# Designing a minibinder for universal stress protein A

The target, universal stress protein A from Chloroflexota: MFKRILVALDGSTHSQRSFEYAKDLTLKYSAQLVLIHAFGPIPRELGSPIIEQIEAHAVEEGRRIVEQAQAQLANMNLNVTTEILEGPAAEAILRTAETYTCDLIVLGSRGLGTFEGLLLGSVSNTVLQHAKIPVLIVK

The starting binder, 75 residues long: HLTPKERKELQRIARWLENEMATVRRLIAEGQAELRRLGGRDPARRRKVTARVRRHKAFLGILQAHYAKVMAKLA

Computed backbone of the complex, before any changes:
């Protein structure tokens, strides 16, 4: 059913759960997996050198997030693509899904564990409104 | 004297910095909670989490310093 699955990672424990579901589905369908982490956007009005410092930190943190996820996929012979992008997260997710011709998007809900019944975060809601493919929301 | 445009821009930057600092504080707290769960176990993992927390704390300092400059201009 699914040939290429996209999962969004933000480094939280919530995104770890969504990654576990994406991993399981990828294995079950022998799919390709696209891992995406979006940061920013960083306001250009901040100026230099603070913009560069923020960007460097965000890229390093994104790389760590993606590498941790890739390590959990070791020895599974999966076709994995990774993207670390600056921009509004929902837009980055939607565009990446189109670029790679993904047929499923997997997201976690955003929220702290202290907010039972938390409404969908703005990213999840925007992706649901605009995606032309199935979206799996993992709490 | 700030123009209205300059004031609005600084206010937007201040809000962005506040949100970013809140995110970094959450990441620090998560790392500290992981260290408590590990206790003395898994020294390699403990070292990695400790280093991550230290990097986040250093970055928080950078954000706080810039935030202070923005708030001083708005004062």
């Amino acid at each position: 059913m699914f040939k290429r699955i996209l999962v969004a990672l933000d480094g939280s424990t919530h995104s770890q759960r969504s990654f576990e579901y994406a991993k399981d589905l990828t294995l079950k369908y022998s799919a390709q997996l696209v891992l995406i982490h979006a940061f920013g956007p960083i306001p250009r009005e901040l100026g230099s050198p603070i913009i560069e410092q923020i960007e460097a930190h965000a890229v390093e943190e994104g790389r760590r997030i993606v590498e941790q996820a890739q390590a959990q996929l070791a020895n599974m012979n999966l076709n994995v693509t990774t993207e670390i992008l600056e921009g509004p997260a929902a837009e980055a997710i939607l565009r990446t899904a189109e670029t790679y011709t993904c047929d499923l998007i997997v997201l976690g809900s955003r929220g702290l564990g202290t907010f039972e019944g938390l409404l969908l975060g703005s990213v999840s809601n925007t992706v649901l409104q605009h995606a032309k493919i199935p979206v799996l929301i993992v709490k | 004297h700030l123009t209205p445009k300059e004031r609005k821009e600084l206010q937007r930057i201040a809000r962005w910095l506040e949100n970013e600092m809140a995110t970094v504080r959450r990441l620090i707290a998560e790392g500290q909670a992981e260290l408590r769960r590990l206790g003395g176990r898994d020294p390699a993992r403990r070292r990695k989490v400790t280093a991550r927390v230290r990097r986040h704390k250093a970055f928080l300092g950078i954000l706080q310093a810039h935030y202070a400059k923005v708030m001083a201009k708005l004062a």

The site ran from a target loop (P41, I42, P43) along a helical stretch from E45 to R64, with L112 on another loop. The binder met it with two helices. All structures and effects described here were computed from predicted interfaces, and none was measured.

Each variant made one swap in the working design, the best so far, and replaced it only if it ranked better.

## Helix 2 against the target helix

The first swap, R52H, replaced a binder arginine that lay against target R64. Predicted binding was essentially unchanged. The histidine made no steady target contact, while binder R55 settled against R64 and binder T23 and L27 met target L112. The original contact seemed dispensable.

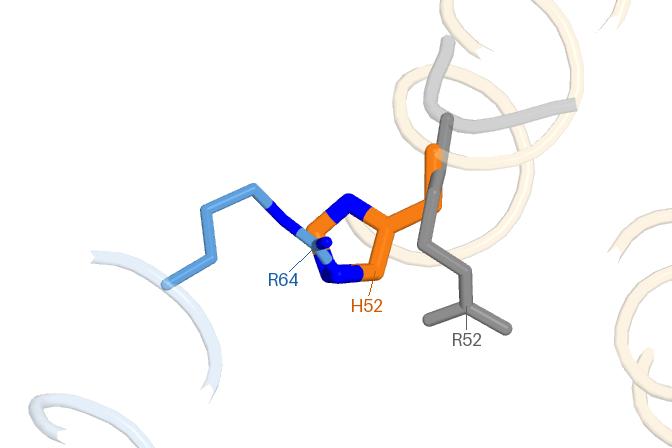
R52H near target R64, with the old side chain gray, the new one orange and target residues blue, as in all close-ups. Here and below, any dashes link polar atoms that lie close in one sampled model; only those that persist from model to model count as bonds in the text.

F59G removed a binder ring that rested on target I54 and H57. Predicted binding was sharply reduced. The complex could no longer be modelled with confidence, so no new contacts could be read. Glycine probably left a hole in the interface, and its flexibility may also have loosened the helix.

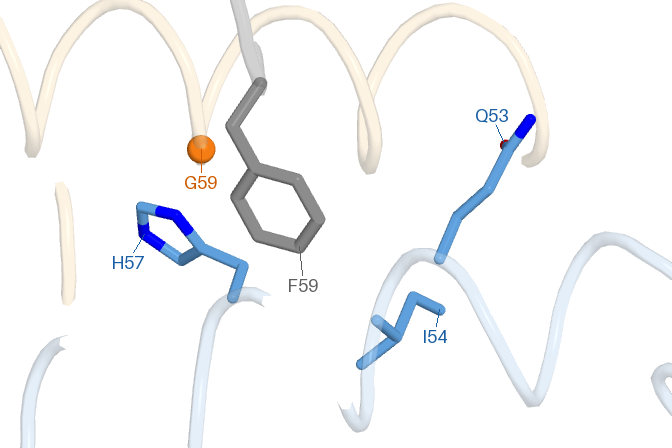
F59G beside target Q53, I54 and H57.

## The P41 loop and the surface around H57

Binder W16 sat among target I42, P43, L46 and I54 and hydrogen-bonded to the backbone of P41. The swap W16F improved predicted binding, and this variant became the working design. Phenylalanine gave up the hydrogen bond but kept the nonpolar contacts, and binder L27 now reached target E61. The smaller ring may have seated more comfortably in this hydrophobic patch.

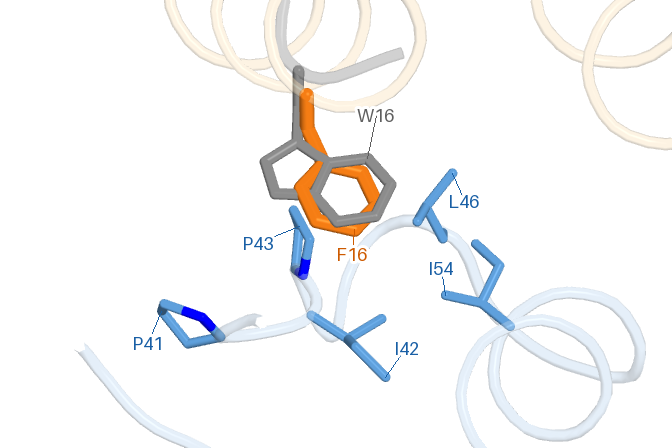
W16F among target P41, I42, P43, L46 and I54.

H56N altered a binder histidine that touched target H57 and E61 and hydrogen-bonded to H57. The variant ranked level with the working design. Asparagine's amide kept the hydrogen bond without the packing, suggesting that the ring's bulk added little.

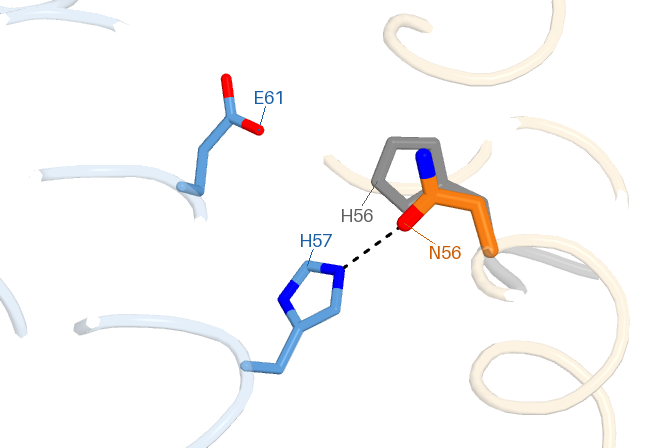
H56N next to target H57 and E61.

Next came F16L, at the binder ring contacting target I42, P43, L46 and I54. It was computed to be strongly unfavorable. Leucine held only P43 and L46. Binder E9 and I13 also lost contact with target E45 and L46, respectively, although binder E20 and L63 picked up target I54 and I50. Hydrophobicity alone was apparently insufficient, and spanning the patch seemed to take a broad, flat ring.

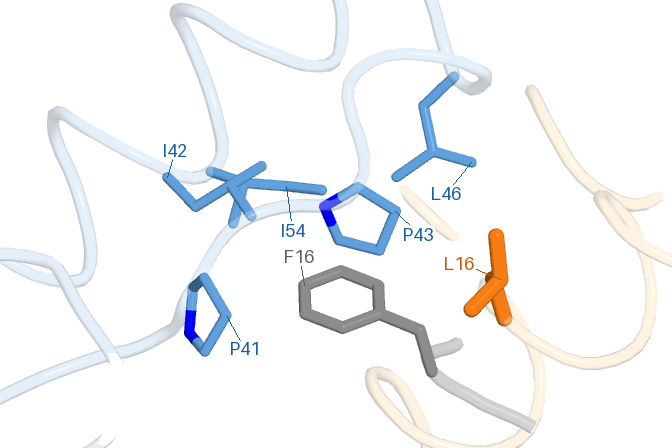
F16L with target P41, I42, P43, L46 and I54.

## Around target E45, I54 and E61

Binder E9 lay against target E45, placing like charges together, and E9R reversed its charge. Predicted binding stayed much the same. Arginine touched E45 without forming a salt bridge. Water may have screened the original repulsion, leaving little to gain.

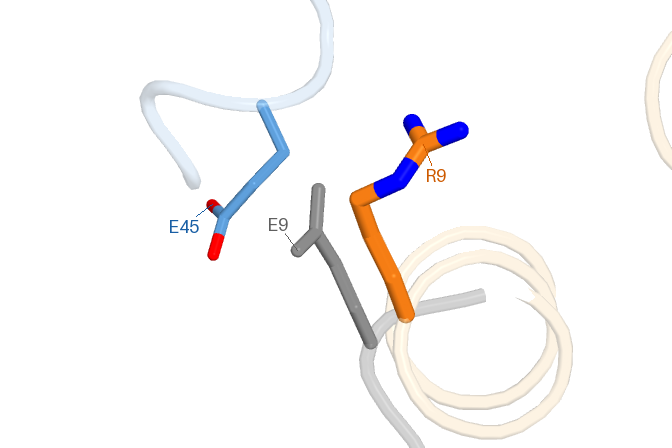
E9R beside target E45.

L63Y put a larger, aromatic side chain where the binder's leucine met target I54. This variant ranked worse. Tyrosine kept that contact and hydrogen-bonded to target H57, but binder L17, F59 and I62 lost their respective contacts with target L46, I54 and Q53. The extra bulk probably displaced neighboring packing that was worth more than the new bond.

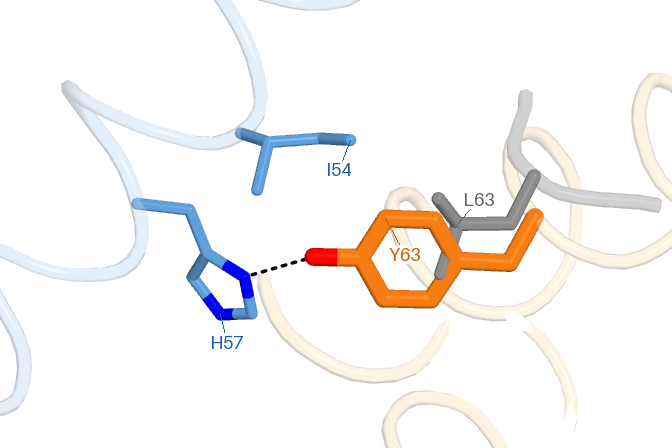
L63Y near target I54 and H57.

Binder L27, which leaned on target E61, was swapped in L27R. There was no appreciable change in predicted binding. Arginine formed a salt bridge with E61 and a hydrogen bond to the backbone of target D10, but also approached the positive target R64. Repulsion and the cost of shedding water may have offset the gains.

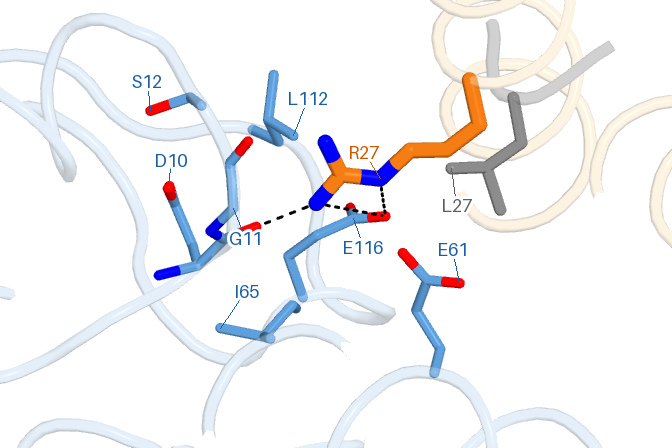
L27R amid target D10, G11, S12, E61, I65, L112 and E116.

E9L returned to the binder glutamate beside target E45, this time removing its charge. The computed effect was neutral. Leucine still touched E45. With negative, positive and nonpolar side chains ranking alike, charge seemed to matter little here.

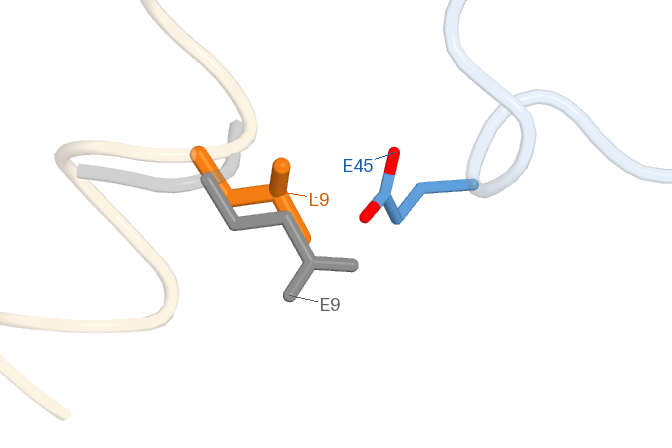
E9L beside target E45.

I13V shortened a binder side chain that contacted target E45 and L46. Predicted binding held steady. Valine lost E45 but retained L46, which was probably the more useful partner for a hydrophobic residue.

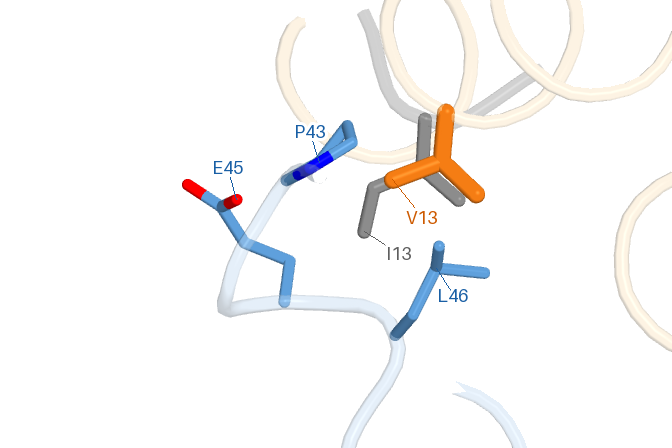
I13V with target P43, E45 and L46.

## Polar and aromatic contacts across the site

H56K put lysine in place of the binder histidine that hydrogen-bonded to target H57 and rested against H57 and E61. It ranked neither better nor worse. Lysine lay along H57 and traded the hydrogen bond for a salt bridge with E61. Together with the asparagine result, this suggested a position tolerant of varied polar side chains.

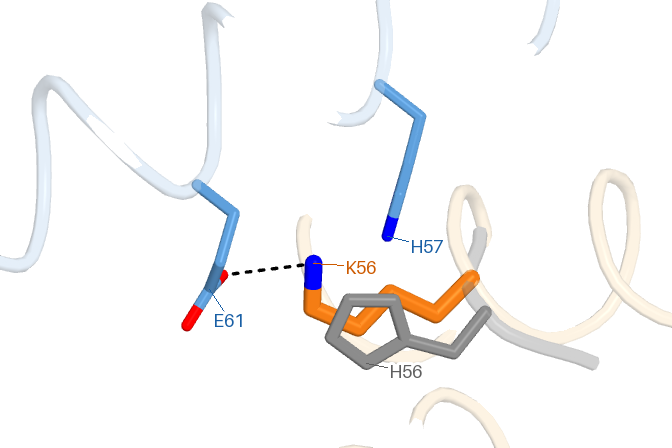
H56K next to target H57 and E61.

F16Y added a hydroxyl to the binder ring nestled among target I42, P43, L46 and I54. Predicted binding was about the same. Tyrosine preserved those contacts and gained no hydrogen bond to the target, consistent with the ring itself doing the work.

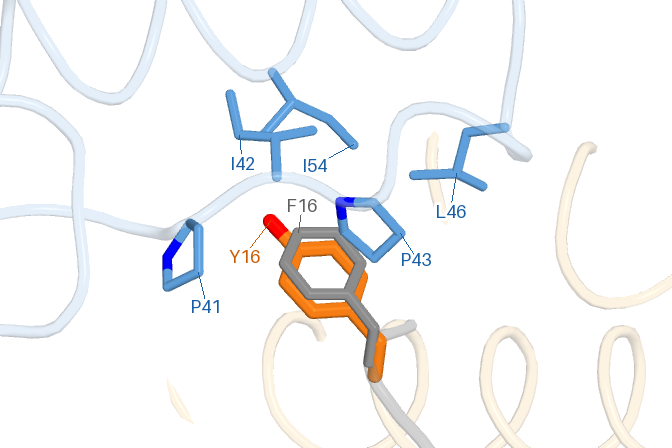
F16Y among target P41, I42, P43, L46 and I54.

In the working design, binder R55 formed a salt bridge with target E60. Swapping it, R55Q, left predicted binding largely unchanged. Glutamine found no lasting partner on the target. Salt bridges open to water often contribute little, and this may have been one.

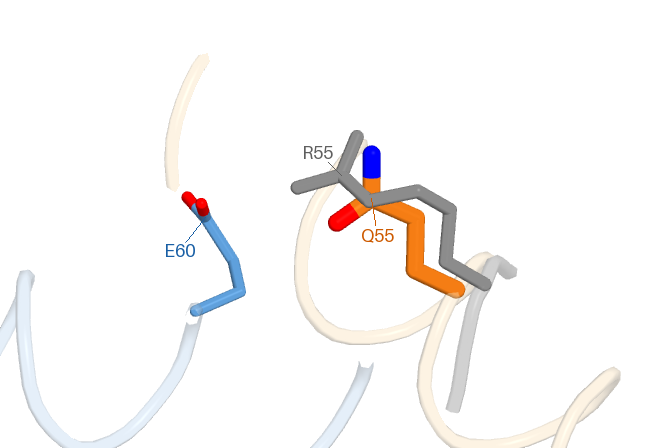
R55Q near target E60.

F59R placed a long, charged side chain where the binder's phenylalanine covered target Q53, I54 and H57. The swap was predicted to diminish binding greatly. Arginine kept only H57. Binder L27 also left target E61, and binder H56 lost its hydrogen bond to target H57. As with glycine, the likely problem was the loss of a nonpolar face that fitted against I54.

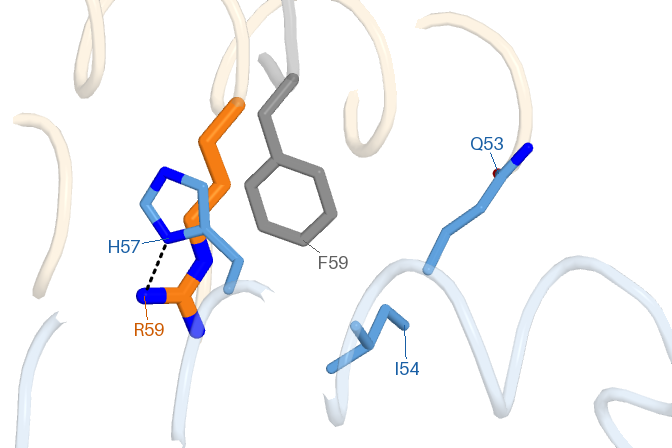
F59R beside target Q53, I54 and H57.

## Helix 1 against the target helix

Binder E20 only grazed target I54. The swap E20Y was predicted to boost binding and joined F16 in the working design. Tyrosine pressed against target I54 and H57 and hydrogen-bonded to both H57 and the backbone of A58, although binder I62 lost target Q53. The ring probably filled underused space on a surface poorly suited to glutamate, with polar partners in reach of its hydroxyl.

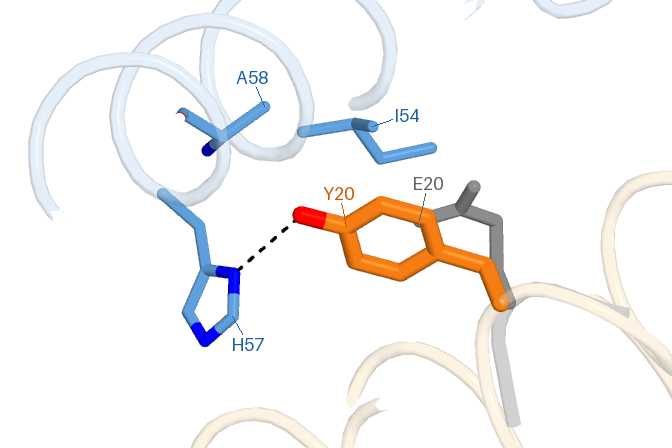
E20Y with target I54, H57 and A58.

L27T put a short, polar residue in place of the binder leucine resting on target E61. It was computed to be unfavorable. Threonine only brushed target E61 and R64. Since arginine had been tolerated before Y20 was introduced, reach seemed more important here than hydrophobicity.

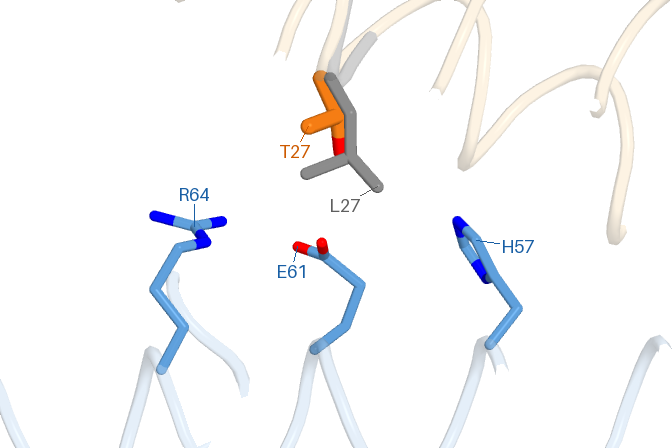
L27T near target H57, E61 and R64.

## What this target wants

The best design carried W16F and E20Y. It ranked far better than the start, and its interface was predicted with confidence.

Its sequence: HLTPKERKELQRIARFLENYMATVRRLIAEGQAELRRLGGRDPARRRKVTARVRRHKAFLGILQAHYAKVMAKLA

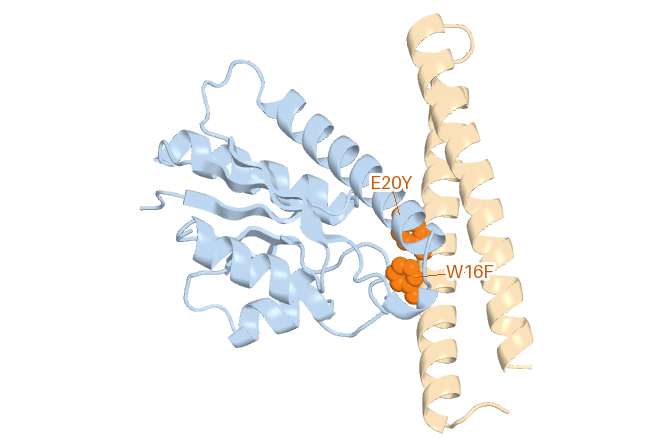
The whole final complex, with the target pale blue, the binder pale orange and side chains that differ from the start shown as orange spheres.

The predictions favored an interface carried by aromatic rings at binder positions 16, 20 and 59, all meeting target I54. Position 16 needed a ring spanning target I42, P43, L46 and I54, with phenylalanine ahead of tryptophan and tyrosine about equal to phenylalanine. Position 20 benefited from tyrosine, which combined packing with hydrogen bonds to target H57 and A58. Position 59 did best with phenylalanine against target Q53, I54 and H57.

Around these rings, the predictions preferred leucine to the bulkier tyrosine at binder position 63, and a side chain long enough to reach target E61 at position 27. Position 13 accepted isoleucine or valine against target L46. Binder positions 9, 52, 55 and 56 tolerated every swap tried, and no added salt bridge brought a clear predicted gain. The things to avoid were removing the ring at 16 or 59, crowding 63 and shortening 27.